Substitutions in a nanobody directed at a Rhodothermaceae DUF721 domain-containing protein

Target, the DUF721 domain-containing protein: MNSQRQGAPQVLGDLMDTAIDDLGVRAGVDQSRAIEVWHDIAGPIIARVTERVWVRRGKMYVELNSGTWRQELHMHRIQWRDRLNEKLGKRIINEIVFR

Starting nanobody (VHH): QVQLQESGGGLVQAGGSLRLSCAASGYSISDLLMGWYRQAPGKEREFVAAIFSSGSIDYADSVKGRFTISRDNAKNTVYLQMNSLKPEDTAVYYCAAFDVLRGELFYWGQGTQVTVSS

Predicted complex (target, then binder):
Amino acid sequence: MNSQRQGAPQVLGDLMDTAIDDLGVRAGVDQSRAIEVWHDIAGPIIARVTERVWVRRGKMYVELNSGTWRQELHMHRIQWRDRLNEKLGKRIINEIVFR
Amino acid sequence: QVQLQESGGGLVQAGGSLRLSCAASGYSISDLLMGWYRQAPGKEREFVAAIFSSGSIDYADSVKGRFTISRDNAKNTVYLQMNSLKPEDTAVYYCAAFDVLRGELFYWGQGTQVTVSS
């Protein structure tokens, strides 16, 4: 087995991935994955104070119903961003905004 | 592995006081968010109080003015002083620990029963 035998399915898969990226659909998939991973790593304690989470232009917004939690998470926002991207396997989120 | 052990629960008359303790072992609590939760029979576990490593404190509305959370990092222990107890405070009280910096450490204690008689 050589890369040429796998090339036909691989080449089609590569073309599909390129077309998805060109049309911007990959961004929507990456955003959904980022939100899922956030809920996974944040856990039930942060979930209790979370109103909603969304992504726009590479920023993740986490809306919280507690001012204390906003301040405390903001102080660690770089570490949370880095852990989120590490779990995602690539840099999808460039900034997390706790509001 | 963090192990959390609650103590100080018991039976008390309405209007009375109790002080709960949560001793941690296997890990220092100095950088952790420490909290108290409670669960009454047939109800979901609910938030009571939390104290951040920074010293910031958050209370549930139902206990504000009556309960006080504090920590003693030298003893690796967190406390809940419960005053003006009401029958509605009857529950199993759980200690919890969370590493806000890493987001991975989350542990519950075994719980301690608090029963407030009228």

The site is largely helical. Binder Leu33 (CDR1) and Phe52 (CDR2) rest on target Trp69, Ser54 and Ser56 hydrogen-bond to target Glu72, and Asp58 forms a salt bridge with target Arg48. CDR3 covers target Pro44, Ile45, Ile46, His76, Trp80 and Arg83.

All structures and outcomes here are computed predictions, not measurements. Numbering is sequential along each chain, and residues belong to the binder unless marked as the target's. Each candidate is compared with the parent sequence, the best design so far.

1. The predicted effect of leucine 33 to glutamine, serine 54 to valine, isoleucine 57 to glutamate and glutamate 104 to methionine on binding is strongly negative. No reliable pose emerges. Possible causes include a polar group against target Trp69 and the loss of a hydroxyl that bonded target Glu72.

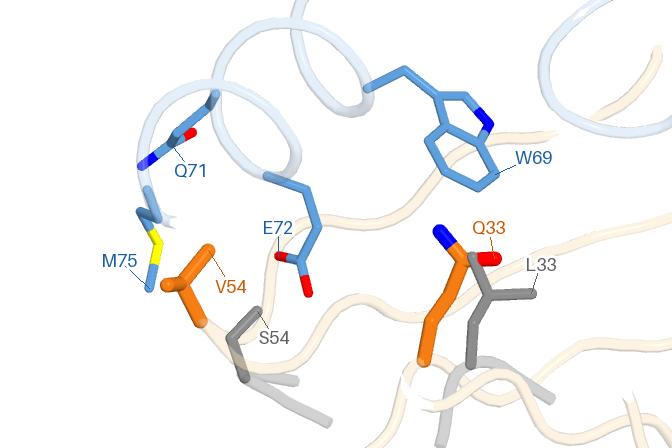
Leucine 33 to glutamine and serine 54 to valine, with old side chains gray, new ones orange and target residues, including Trp69 and Glu72, blue. Only one of the repeated predictions is pictured each time, with dashes for its possible hydrogen bonds; a bond that most other predictions lack is treated as absent in the text.

2. Changing isoleucine 57 to leucine, phenylalanine 98 to leucine, glycine 103 to lysine and phenylalanine 106 to proline greatly weakens predicted binding. The new placement is uncertain, but two rings that covered target Ile45 are gone, and proline may distort CDR3.

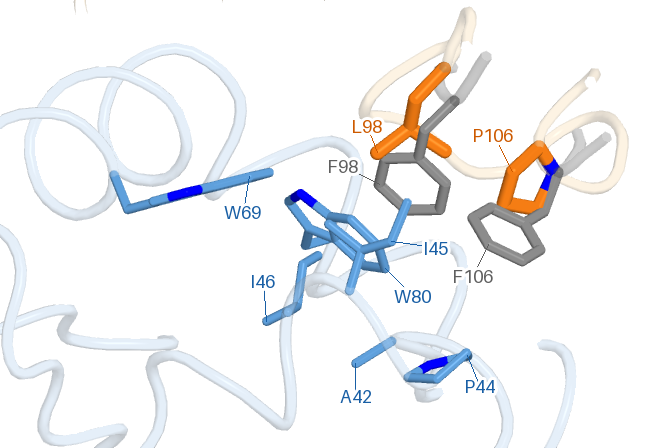
Phenylalanine 98 to leucine and phenylalanine 106 to proline, near target Ile45 and Trp80.

3. Leucine 33 to isoleucine with phenylalanine 106 to histidine renders the modelled binder less sticky. The original residues lay against target Trp69 and target Pro44 and Ile45, respectively. Without a dependable pose, the cause remains open.

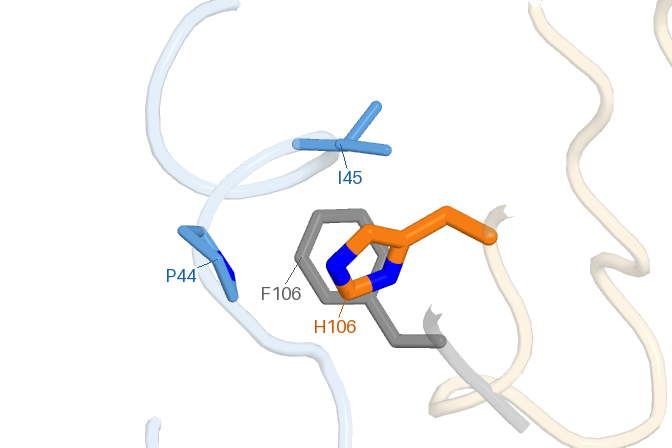
Phenylalanine 106 to histidine, near target Pro44 and Ile45.

4. The sequence containing phenylalanine 52 to tyrosine and serine 54 to histidine is predicted to bind more loosely. Its contacts are unresolved, although both larger side chains could crowd target Glu72.

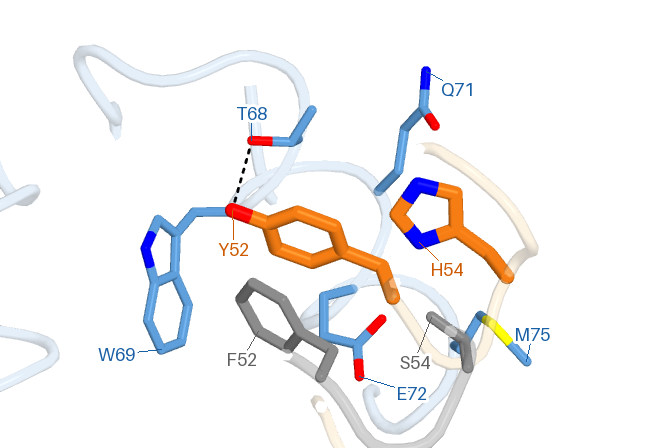
Phenylalanine 52 to tyrosine and serine 54 to histidine, near target Trp69 and Glu72.

5. The computed effect of isoleucine 57 to proline and phenylalanine 106 to threonine is negative. The binder cannot be placed reliably. Proline may strain CDR2, and threonine offers target Pro44 and Ile45 less nonpolar surface.

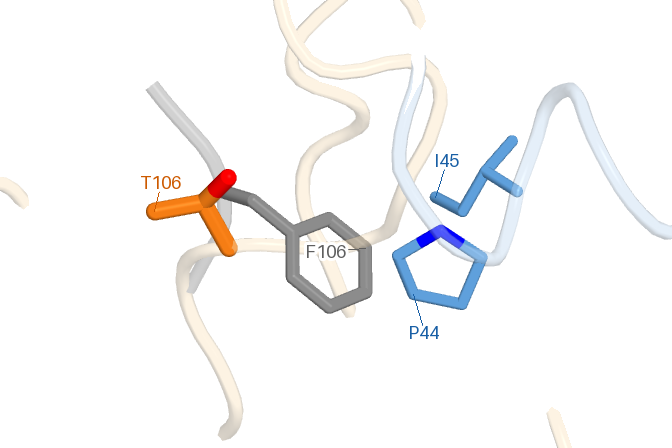
Phenylalanine 106 to threonine, overlaid on the parent's pose near target Pro44 and Ile45.

6. Changing phenylalanine 52 to threonine and serine 54 to threonine sharply weakens predicted binding. No trustworthy pose results. Thr52 may be too small to replace the ring's packing on target Thr68, Trp69 and Glu72.

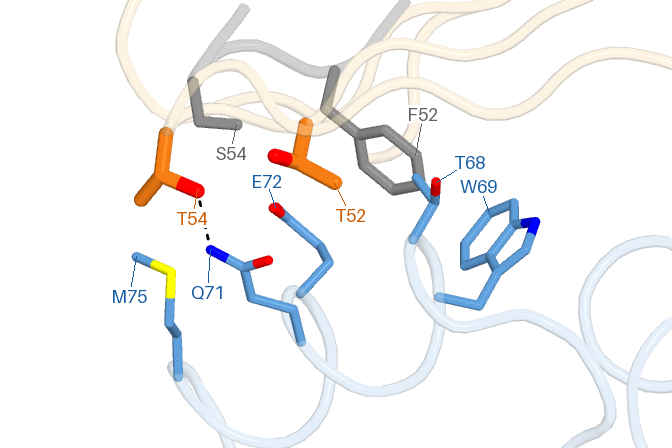
Phenylalanine 52 to threonine and serine 54 to threonine, near target Trp69 and Glu72.

7. Phenylalanine 52 to leucine with serine 53 to threonine leaves the modelled binder about as sticky as before. Leu52 keeps the ring's packing partners, suggesting that aromaticity is dispensable here. Thr53 gains hydrogen bonds to target Glu72 and His76, while Ser54 now bonds that glutamate through backbone instead of side chain. Neither substitution is kept.

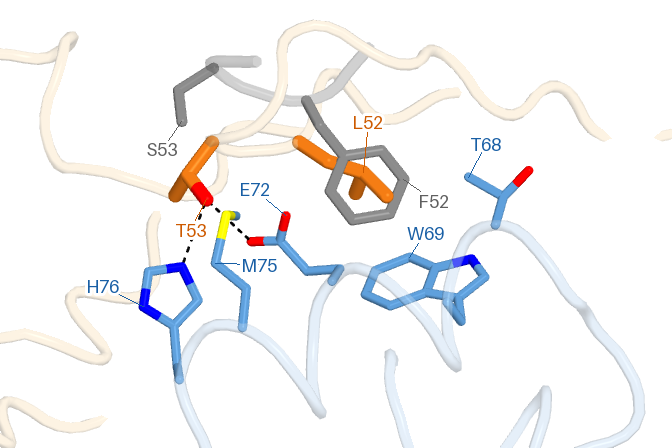
Phenylalanine 52 to leucine and serine 53 to threonine, near target Trp69, Glu72 and His76.

8. The sequence containing isoleucine 57 to serine and phenylalanine 106 to alanine is expected to bind more loosely. Its pose is uncertain. Ile57 only grazed target Thr68, so losing the ring on target Pro44 and Ile45 seems the likelier cause.

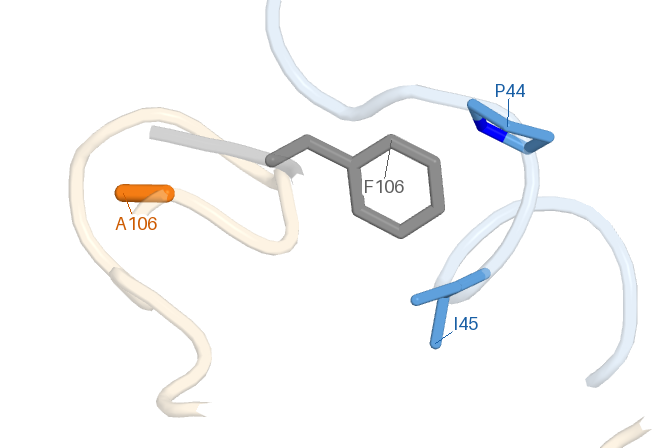
Phenylalanine 106 to alanine, near target Pro44 and Ile45.

9. The predicted effect of glycine 103 to alanine and glutamate 104 to aspartate is roughly neutral. Asp104 forms a salt bridge with target Arg83, perhaps offset by lost CDR3 packing on target Pro44 and Ile46. The starting design remains the parent sequence.

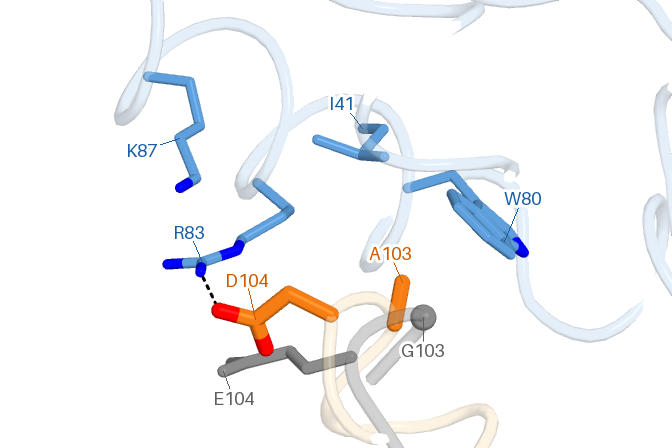
Glycine 103 to alanine and glutamate 104 to aspartate, near target Trp80 and Arg83.

10. Changing phenylalanine 98 to leucine, valine 100 to glutamine, leucine 101 to alanine and glutamate 104 to valine strengthens predicted binding. Gln100 keeps valine's contact with target His76, and its amide hydrogen-bonds to target Glu72 and Trp80. Val104 settles against target Trp80 and Arg83, where glutamate made little contact. These gains apparently outweigh reduced packing at positions 98 and 101. All four substitutions carry forward.

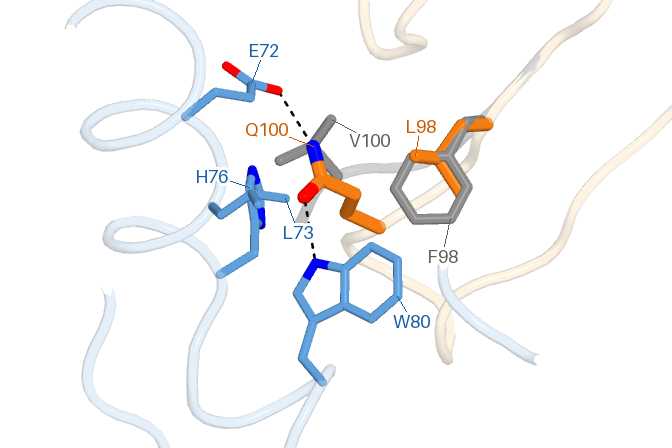
Valine 100 to glutamine and phenylalanine 98 to leucine, near target Glu72 and Trp80, with the old binder overlaid on the new pose.

11. Phenylalanine 52 to methionine with glutamine 100 to asparagine renders the modelled binder less sticky. Met52 retains the same partners. Asn100, one methylene shorter, still bonds target Glu72 but loses both its bond and its packing with target Trp80, which may explain the decline.

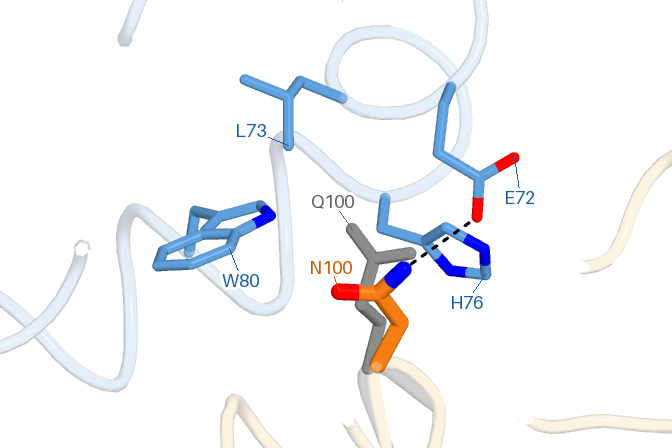
Glutamine 100 to asparagine, near target Glu72, His76 and Trp80.

12. The sequence containing leucine 105 to arginine and phenylalanine 106 to histidine is predicted to bind more tightly. His106 trades packing on target Ile45 and Trp80 for a hydrogen bond to the backbone of target Ile41, and framework Trp108 gains contact with target Pro44. This may compensate for the like charge that Arg105 brings near target Arg83. Histidine also appeared in candidate 3, so its value may depend on the surrounding sequence. Both substitutions are kept.

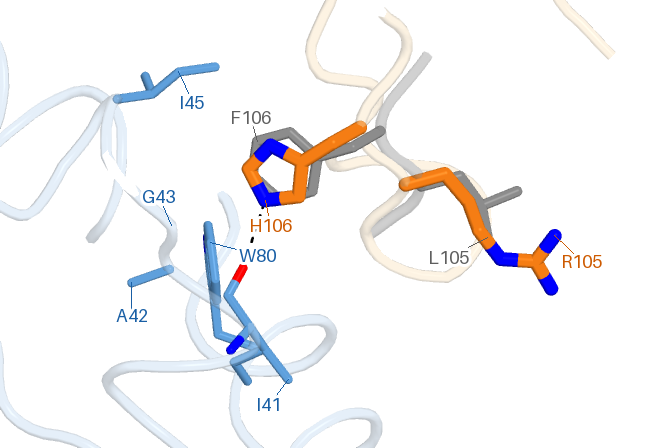
Phenylalanine 106 to histidine and leucine 105 to arginine, near target Ile41, Ile45 and Trp80.

13. The computed effect of phenylalanine 52 to tyrosine and glycine 103 to asparagine is strongly negative. Tyr52 gains a hydrogen bond to target Trp69 while Asp58 loses its own, suggesting that the hydroxyl displaces a better partner. Asn103 makes no lasting contact and may restrict a turn that glycine allowed.

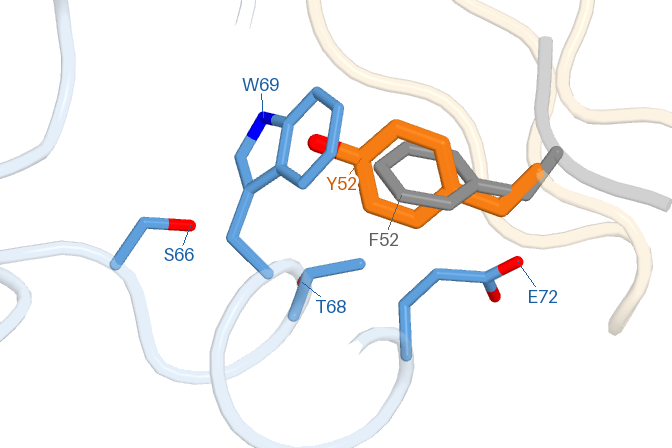
Phenylalanine 52 to tyrosine, near target Thr68, Trp69 and Glu72.

14. Changing leucine 33 to valine and phenylalanine 52 to leucine strengthens predicted binding. Both smaller side chains preserve packing on target Trp69 and Glu72. Ser53 now bonds that glutamate through backbone and side chain, and Ser56 meets target Thr68, so less bulk may let CDR2 sit closer. This candidate becomes the parent sequence.

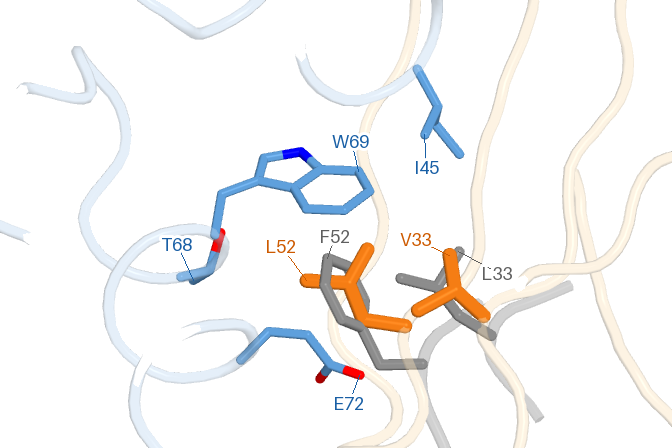
Phenylalanine 52 to leucine and leucine 33 to valine, near target Trp69 and Glu72.

15. Serine 53 to threonine, serine 56 to alanine, tyrosine 59 to phenylalanine and leucine 98 to phenylalanine together render the modelled binder less sticky. Thr53 keeps the bonds to target Glu72, and Phe98 adds packing on target Ile46 and Trp80, while Val104 loses target Gln79. These contacts do not clearly explain the result.

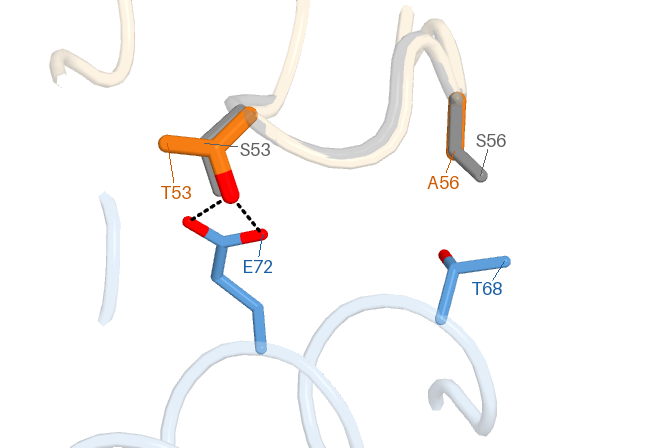
Serine 53 to threonine and serine 56 to alanine, near target Thr68 and Glu72.

16. The sequence containing serine 53 to leucine and glycine 103 to proline is expected to bind far more loosely. Leu53 touches target Glu72 but forfeits both hydrogen bonds, and Val33 leaves target Trp69. New packing of Pro103 on target Arg83 apparently cannot compensate.

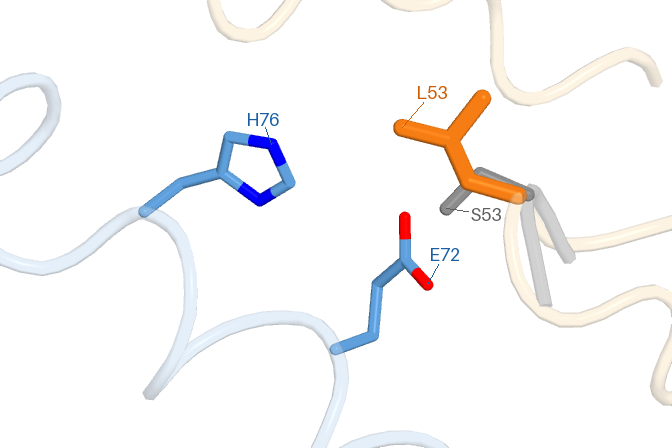
Serine 53 to leucine, near target Glu72 and His76.

17. The predicted effect of valine 33 to phenylalanine and leucine 98 to phenylalanine is strongly negative. Phe33 stays on target Trp69 but exchanges target Glu72 for target Ile45, while Phe98 presses on target Ile46 and Trp80. Two added rings may overfill this part of the interface.

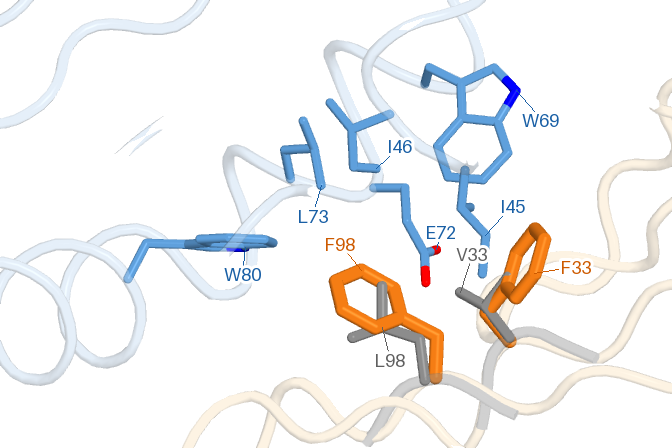
Valine 33 to phenylalanine and leucine 98 to phenylalanine, near target Ile45, Trp69 and Trp80.

18. Changing aspartate 58 to serine and leucine 98 to aspartate greatly weakens predicted binding. No reliable pose is found. Serine removes the carboxylate that engaged target Arg48 and Trp69, and Asp98 would put a charge beside nonpolar target Ile45 and Ile46. Either could be responsible.

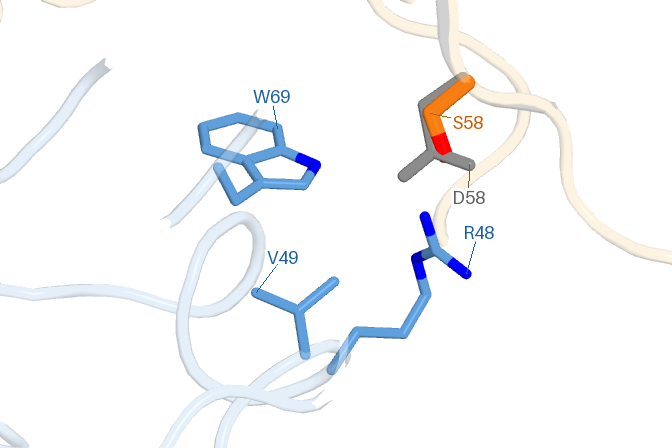
Aspartate 58 to serine, overlaid on the parent's pose near target Arg48 and Trp69.

Candidate 14 is the best overall, with far better predicted binding than the start. It carries Val33, Leu52, Leu98, Gln100, Ala101, Val104, Arg105 and His106.

Final sequence: QVQLQESGGGLVQAGGSLRLSCAASGYSISDLVMGWYRQAPGKEREFVAAILSSGSIDYADSVKGRFTISRDNAKNTVYLQMNSLKPEDTAVYYCAALDQARGVRHYWGQGTQVTVSS

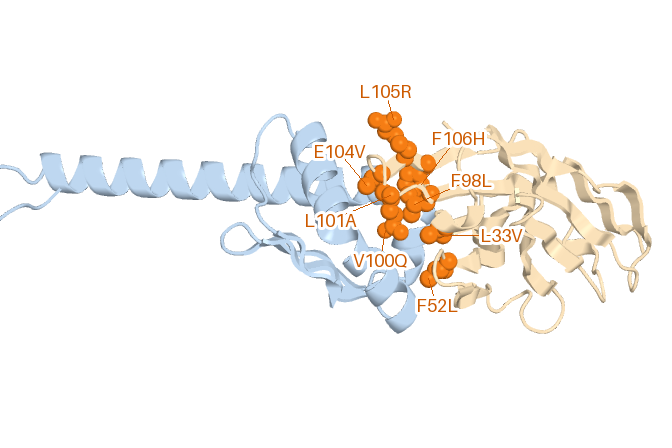
The final complex, with the target pale blue, the binder pale orange and side chains that differ from the start as orange spheres.

The predictions favor compact aliphatic side chains at positions 33 and 52 against target Trp69, a small hydroxyl at 53 for target Glu72, and aspartate at 58 for target Arg48 and Trp69. In CDR3 they favor leucine at 98, an amide at 100 long enough to span target Glu72 and Trp80, and valine at 104 against target Gln79, Trp80 and Arg83. In that setting His106, accompanied by Arg105, bonds the backbone of target Ile41 and Ala42, while framework Tyr37, Phe47 and Trp108 cover the patch at target Pro44 and Ile45.

The predictions disfavor candidates with tyrosine or threonine at 52, leucine at 53, paired rings at 33 and 98, aspartate at 98, or alanine, threonine or proline at 106. Because every candidate combines substitutions, these preferences for single positions remain inferences.